Researcher: The surface our minibinder covers is mostly strands and loops, mixing hydrophobic and charged side chains. It belongs to an SgcJ/EcaC family oxidoreductase from Streptomycetaceae.

Target: MNSVNSTAETQIRGLWDAMRSAWATGDAEAFAAVFTENCDFTTVRGERMRGRSDISESHGRLFRSTYRSTRLDTVIRSIRYLCPDLATVIVESTVTAFDGAALVGTHALAVVERTTVSGTETWQITAFHNMVPIRMPAP

Starting binder: MSASTKYMDVEGVRYEVFSVYGTYIFFEDNVIVHTFYSDDEEWSDDELKRRFRAFLRRRRRRRRR

Predicted starting complex, target first:
Amino acid sequence: MNSVNSTAETQIRGLWDAMRSAWATGDAEAFAAVFTENCDFTTVRGERMRGRSDISESHGRLFRSTYRSTRLDTVIRSIRYLCPDLATVIVESTVTAFDGAALVGTHALAVVERTTVSGTETWQITAFHNMVPIRMPAP
Amino acid sequence: MSASTKYMDVEGVRYEVFSVYGTYIFFEDNVIVHTFYSDDEEWSDDELKRRFRAFLRRRRRRRRR
Repeated sequence: MNSVNSTAETQIRGLWDAMRSAWATGDAEAFAAVFTENCDFTTVRGERMRGRSDISESHGRLFRSTYRSTRLDTVIRSIRYLCPDLATVIVESTVTAFDGAALVGTHALAVVERTTVSGTETWQITAFHNMVPIRMPAP
Repeated sequence: MSASTKYMDVEGVRYEVFSVYGTYIFFEDNVIVHTFYSDDEEWSDDELKRRFRAFLRRRRRRRRR
């Protein structure tokens, strides 16, 4: 179990590494490639994107507009295996301008699954639910 | 405590602003542009507009060609 979890953990963390790299270059297809073909993606607005194609198209528009010249920083807070091929991931993300200014912070719950593609086992995100944390002022 | 949504016209663009107890989320066409957090109390509409205009000025400097 430990060796499977160690390999799986590396592959799961690699999804967010790939996502960050794709964001930095504005590469919508590379960004969407970490998601399954039929991934359920819910935005902070509660809008649902169905599948990799919708995710790619929407993020392409963002990379050319609102999120142009930004980077994505992510911190995985937990990975919890429901079974060997299925896990939840808690991640916190920040969209940051190139001068270091934090623009947007989000928390997400992701569901990742392991599948076999041409005899190779890979992990991909099959559900992604984004949100904006609300912070209460200090008394 | 209540959540509210309103529109603010800033520099010729309409933004939707979601407000809940010191968190202010600015949307343009359903995309988050920026989030403000107040630390002590709710900001007036005028204060919020001033802060968002300052944000837009900084963004223009970052994107200058």

Modeller: Every structure and binding effect here is a computational prediction, with nothing measured. Each round modifies the incumbent, the best design so far.

Researcher: Binder T35, on strand 4, pairs backbones with target L103. On the helix, R63 hydrogen-bonds to the backbone of target S65 and T66, beside positively charged R68. What's the likely effect of T35Q/R63W?

Modeller: A predicted gain in binding, so both substitutions stay. Q35 keeps the pairing, contacts target V104 and hydrogen-bonds to G105's backbone. W63 lies against target S65, T66 and R68, bonding to R68's backbone. Added packing and relieved repulsion may both help.

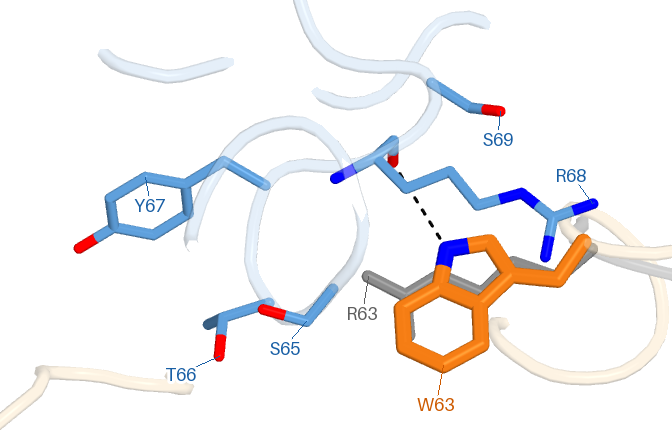
R63W beside target S65 through S69, with the old side chain gray, the new one orange and target residues blue. These views use one predicted model apiece and draw its polar contacts as dashes; the text follows the consensus of the predictions, so the two can differ.

Researcher: Binder E16 forms a salt bridge with target R45, F27 rests against that same arginine, and M1 has no stable contact. Give a verdict on M1R/E16Q/F27D: tighter, looser, or same binding?

Modeller: Much looser, by prediction, so the incumbent stands. The binder cannot be placed reliably. Losing both a complementary charge and an aromatic face at target R45 is a plausible cause.

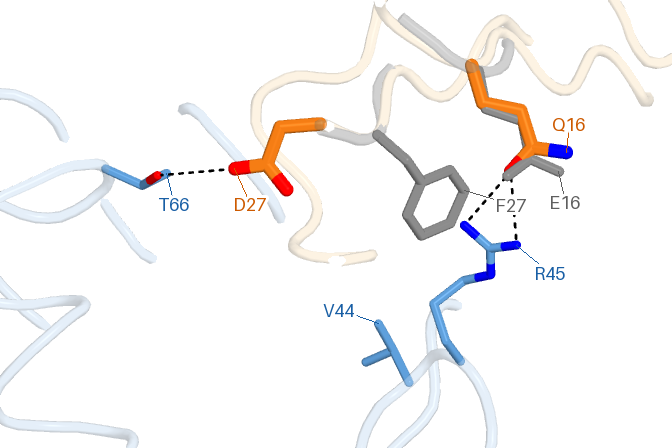
F27D and E16Q near target V44, R45 and T66.

Researcher: Binder N30, in a loop, touches target R45 and hydrogen-bonds to E47. Its neighbor V31 contacts target L62 and T66. Is this binder improved by N30F/V31I?

Modeller: It appears not; predicted binding worsens sharply. F30 keeps both neighbors but loses the hydrogen bond, and I31 loses target T66. This corner may suit smaller side chains, although contacts appear elsewhere.

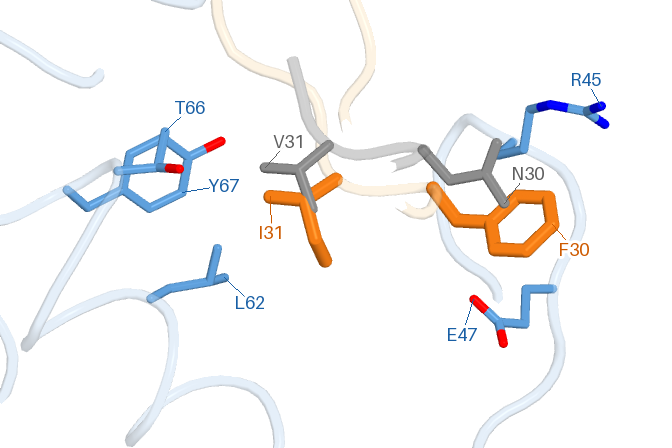
N30F and V31I near target R45, E47, L62 and T66.

Researcher: Binder F18 grazes target I134, and loop residue D39 pairs with target R135's charge. What's the likely effect of F18L/D39E?

Modeller: No real change is predicted, and neither is kept. Neither new residue holds a stable contact, which suggests this salt bridge contributes little here.

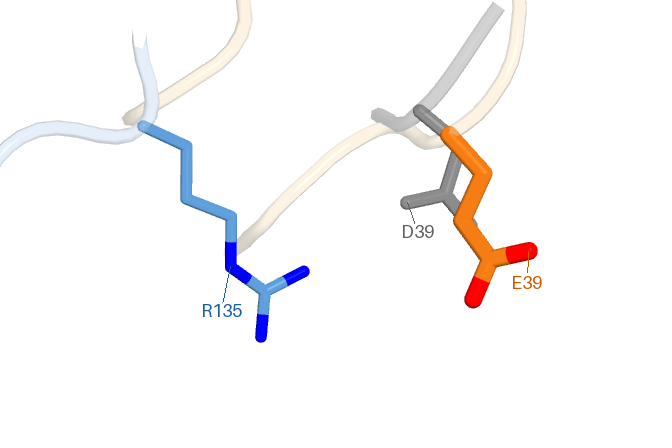
D39E beside target R135.

Researcher: Binder I32, on strand 4, sits against target V44 and V104, its backbone bonded to Y67. D39 still bridges to target R135. Tighter, looser, or the same with I32L/D39E?

Modeller: Tighter in the prediction, making this the incumbent. L32 keeps those contacts and reaches target V132, while E39 makes a backbone hydrogen bond with target A138. Since the previous pair containing D39E changed little, leucine's fit among the valines is the likelier explanation.

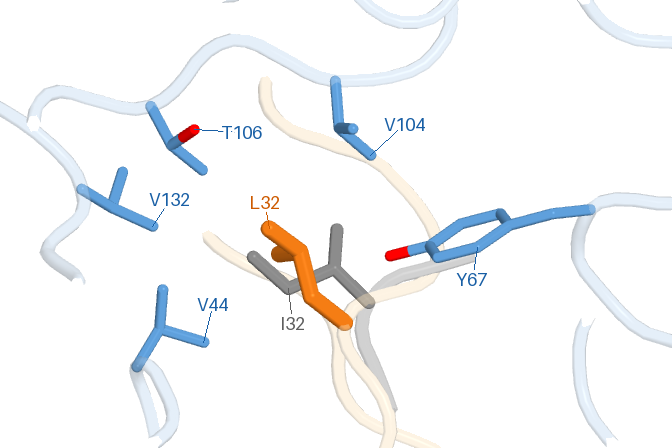
I32L among target V44, Y67, V104 and V132.

Researcher: Binder T23 touches target I134 and bonds to R135's backbone. H34 touches and hydrogen-bonds to target L103. Y37 lies against target R135 and bonds to P133's backbone. Does T23N/H34K/Y37F improve the binder?

Modeller: It appears so in the prediction, and all three carry forward. N23 adds packing against target R135, K34 bonds to target A102's backbone while still touching L103, and F37 retains only the packing. Binder R58 also gains contacts with target D99 and A101. The benefit may be distributed, and no substitution can claim it alone.

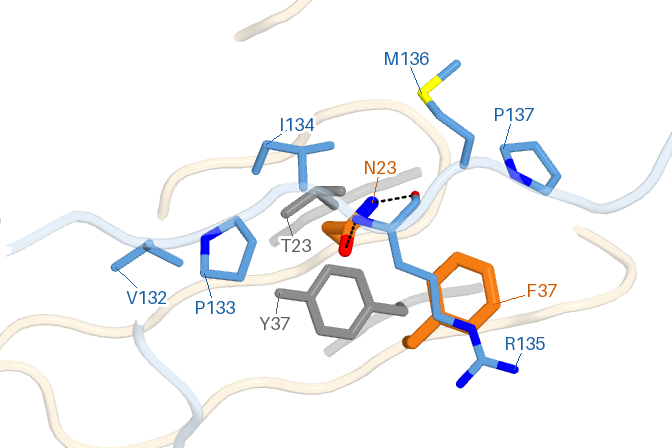
T23N and Y37F along target V132 through P137.

Researcher: Binder Y21 covers target M136 and P137, L32 sits among the target valines, and F37 meets target R135. What should we expect from Y21F/L32F/F37Y?

Modeller: A large predicted loss. F21 and Y37 keep their partners, and F32 additionally reaches target T106. However, binder Q35 leaves target V104 and G105 for P133's backbone. A bulkier residue at 32 may disturb how the strand sits.

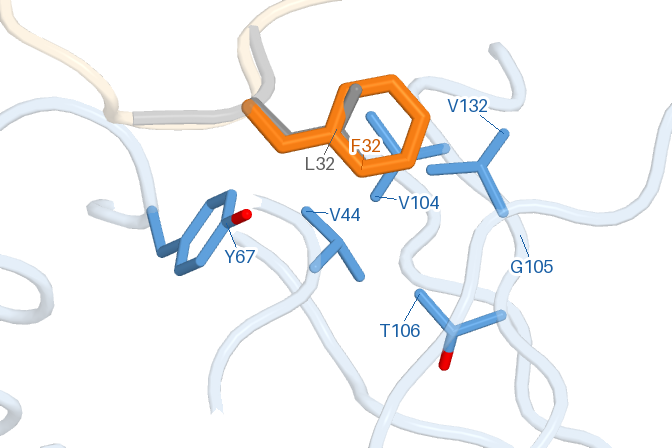
L32F among target V44, V104, T106 and V132.

Researcher: Binder R58 holds target D99 by a salt bridge and a bond to its backbone, and touches A101. L32 contacts the target valines. Your verdict on L32Y/R58V?

Modeller: Looser, as modelled. Y32 adds target T106 and a bond to G105's backbone, but binder Q35 shifts as before, and V58 only brushes target D99. Crowding or the lost charge pair could be responsible.

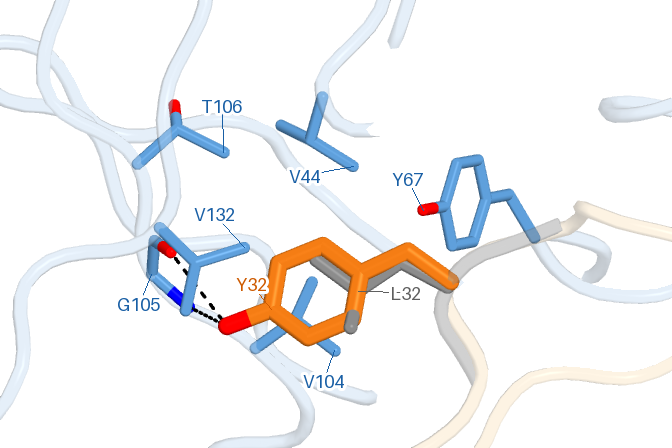
L32Y near target V104, G105, T106 and V132.

Researcher: Binder E16 pairs with target R45, and F37 leans on target R135. Is E16R/F37M an improvement?

Modeller: It appears not; computed binding falls steeply. M37 still meets target R135, but R16 puts positive charge beside target R45. Turning attraction into repulsion probably hurts, although binder N23 and L32 also lose some packing.

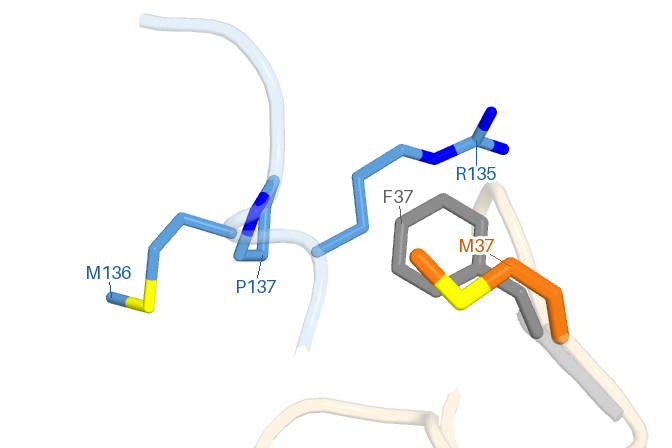
F37M beside target R135, M136 and P137.

Researcher: Binder K34 and Q35 run along target A102 through G105, and in this incumbent E39 forms a salt bridge with target R135. What's the likely effect of K34E/Q35E/E39F?

Modeller: A large loss is expected, with no dependable bound arrangement. Adjacent negative charges may be costly against this mostly nonpolar stretch, but there are no contacts to confirm that.

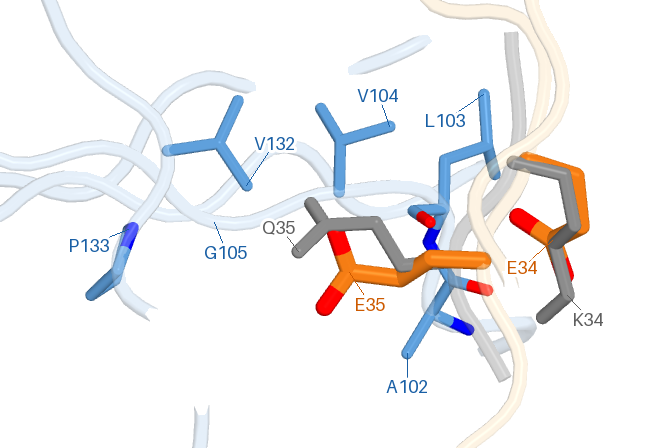
Q35E and K34E laid onto the earlier design's pose, near target A102 through G105.

Researcher: Binder V31 touches target L62 and T66, while F37 touches target R135. Tighter, looser, or the same with V31T/F37Y?

Modeller: About the same by prediction, so the incumbent stays. Both keep their partners, probably because their shapes change little. That suggests F37Y is not the main problem in Y21F/L32F/F37Y.

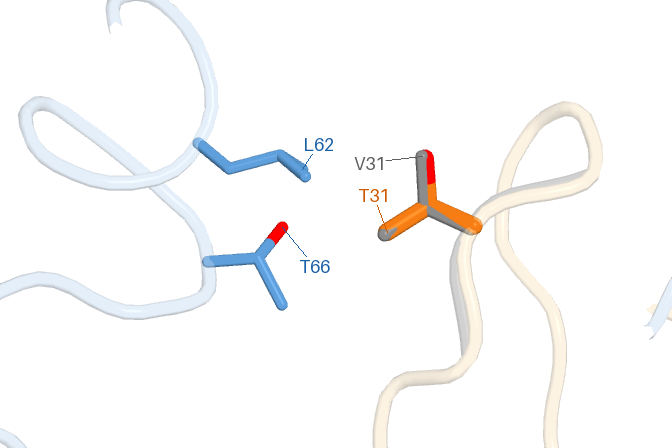
V31T beside target L62 and T66.

Researcher: Binder F27 covers target V44 and R45, L32 meets the target valines, and helix residue F55 touches target L103. Is the binder improved by F27M/L32F/F55L?

Modeller: It appears not; modelled binding is far weaker. M27 loses target V44, F32 adds target R45, and L55 keeps its partner. Binder Q35 shifts again, as with every aromatic tried at 32. Crowding is plausible, though removing the other two rings may matter too.

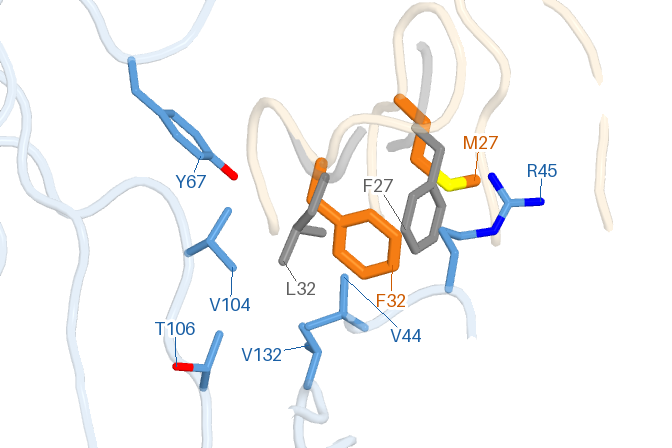
L32F and F27M near target V44, R45, V104 and V132.

Researcher: Binder R58 engages target D99 and A101, and W63 spans target S65, T66 and R68. What would R58A/W63L likely do?

Modeller: Weaken predicted binding. A58 has no lasting contact, and L63 retains only target R68. The smaller side chains probably loosen the helix's hold on both target loops.

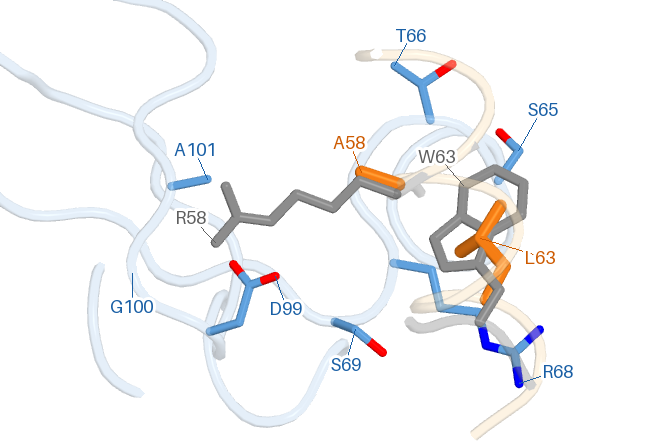
W63L and R58A near target S65, T66, R68 and D99.

Researcher: Binder F18 now skims target R45, while F27 lies against target V44 and R45. Your verdict on F18Q/F27Q?

Modeller: Much looser, as computed, and no reliable placement emerges. Since F18 has been replaced before with little effect, I suspect the lost ring at 27, though polar substitutions might also destabilize the binder's sheet.

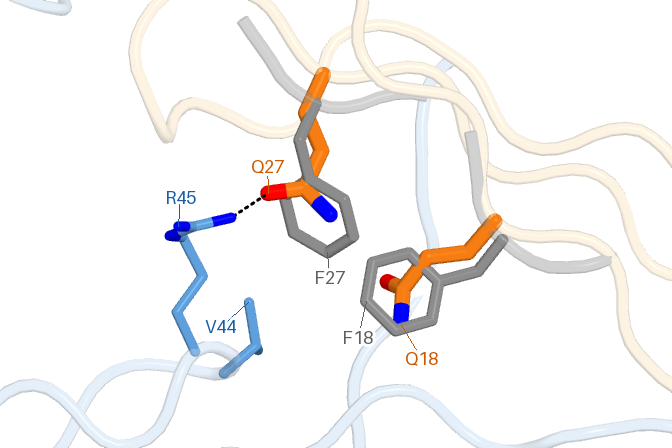
F27Q and F18Q beside target V44 and R45.

Researcher: Binder E16, E39 and R58 form salt bridges with target R45, R135 and D99, respectively. Does E16N/E39L/R58K improve things?

Modeller: Apparently not; predicted binding drops greatly. N16 hydrogen-bonds to target R45, L39 has no stable partner, and K58 only grazes target D99 and A101. Binder Q35 also shifts. Losing the bridges together probably matters, and lysine's charge does not preserve arginine's contacts here.

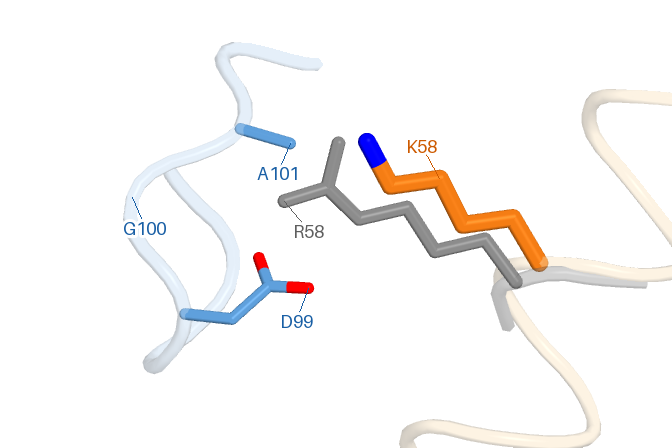
R58K beside target D99, G100 and A101.

Researcher: Binder R62 contacts target S69 and A97 and bridges to D99, while E39 pairs with target R135. What's the likely effect of E39W/R62K?

Modeller: A large loss in computed binding. W39 finds no steady partner, and K62 touches target D99 without the salt bridge. Binder Q35 shifts, and R58 loses its bond to the target backbone. Arginine's broad, charged tip may suit this loop better, but its role isn't isolated.

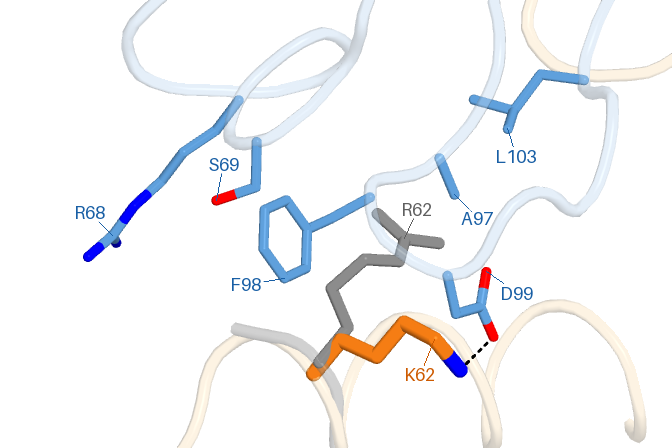
R62K near target S69, A97 and D99.

Researcher: Binder V20 touches target I134, Y21 covers target M136 and P137, and F27 covers target V44 and R45. Tighter, looser, or the same with V20I/Y21R/F27R?

Modeller: Far looser, by prediction, with the binder's position uncertain. Replacing both rings with arginines may sacrifice packing and repel target R45.

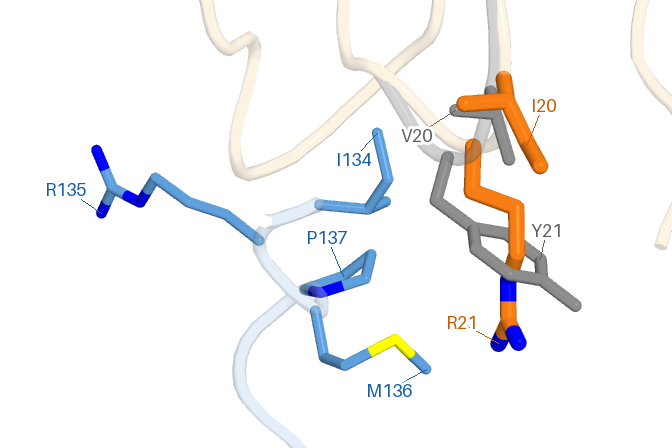
Y21R and V20I along target I134 through P137.

Researcher: Which design comes out best overall?

Modeller: The incumbent from round six, carrying T23N/I32L/H34K/T35Q/Y37F/D39E/R63W. It is predicted to bind far better than the start, with a confidently modelled interface.

Final binder: MSASTKYMDVEGVRYEVFSVYGNYIFFEDNVLVKQFFSEDEEWSDDELKRRFRAFLRRRRRRWRR

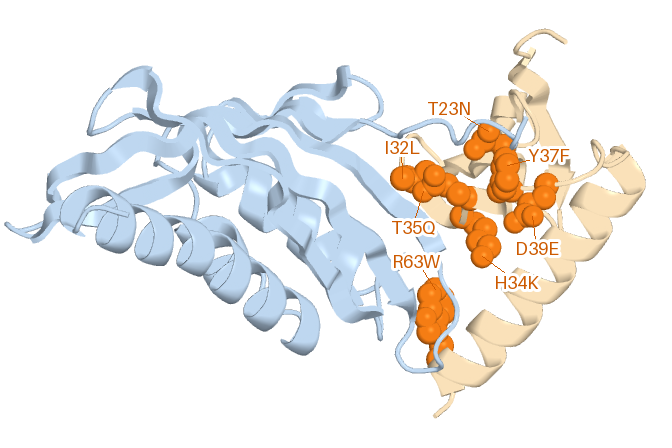
The final complex, with the target pale blue, the binder pale orange and side chains that differ from the start as orange spheres.

Researcher: What does this target want from a binder?

Modeller: At the center, the predictions favor a binder strand with leucine at 32 among target V44, V104 and V132, and K34 and Q35 bonding along the target backbone. Around target R45, they favor an acid at binder position 16, phenylalanine at 27 and a small polar residue at 30. Binder V20, Y21, N23 and an aromatic at 37 cover target I134 through P137, with E39 opposite R135. On the helix, they favor arginines at 58 and 62 facing target D99, and tryptophan at 63 against target R68.

They disfavor aromatics at binder position 32, extra bulk at 30 and 31, acids at 34 and 35, and positive charge beside target R45. These preferences are inferred from combined substitutions, so each is less certain than the overall pattern.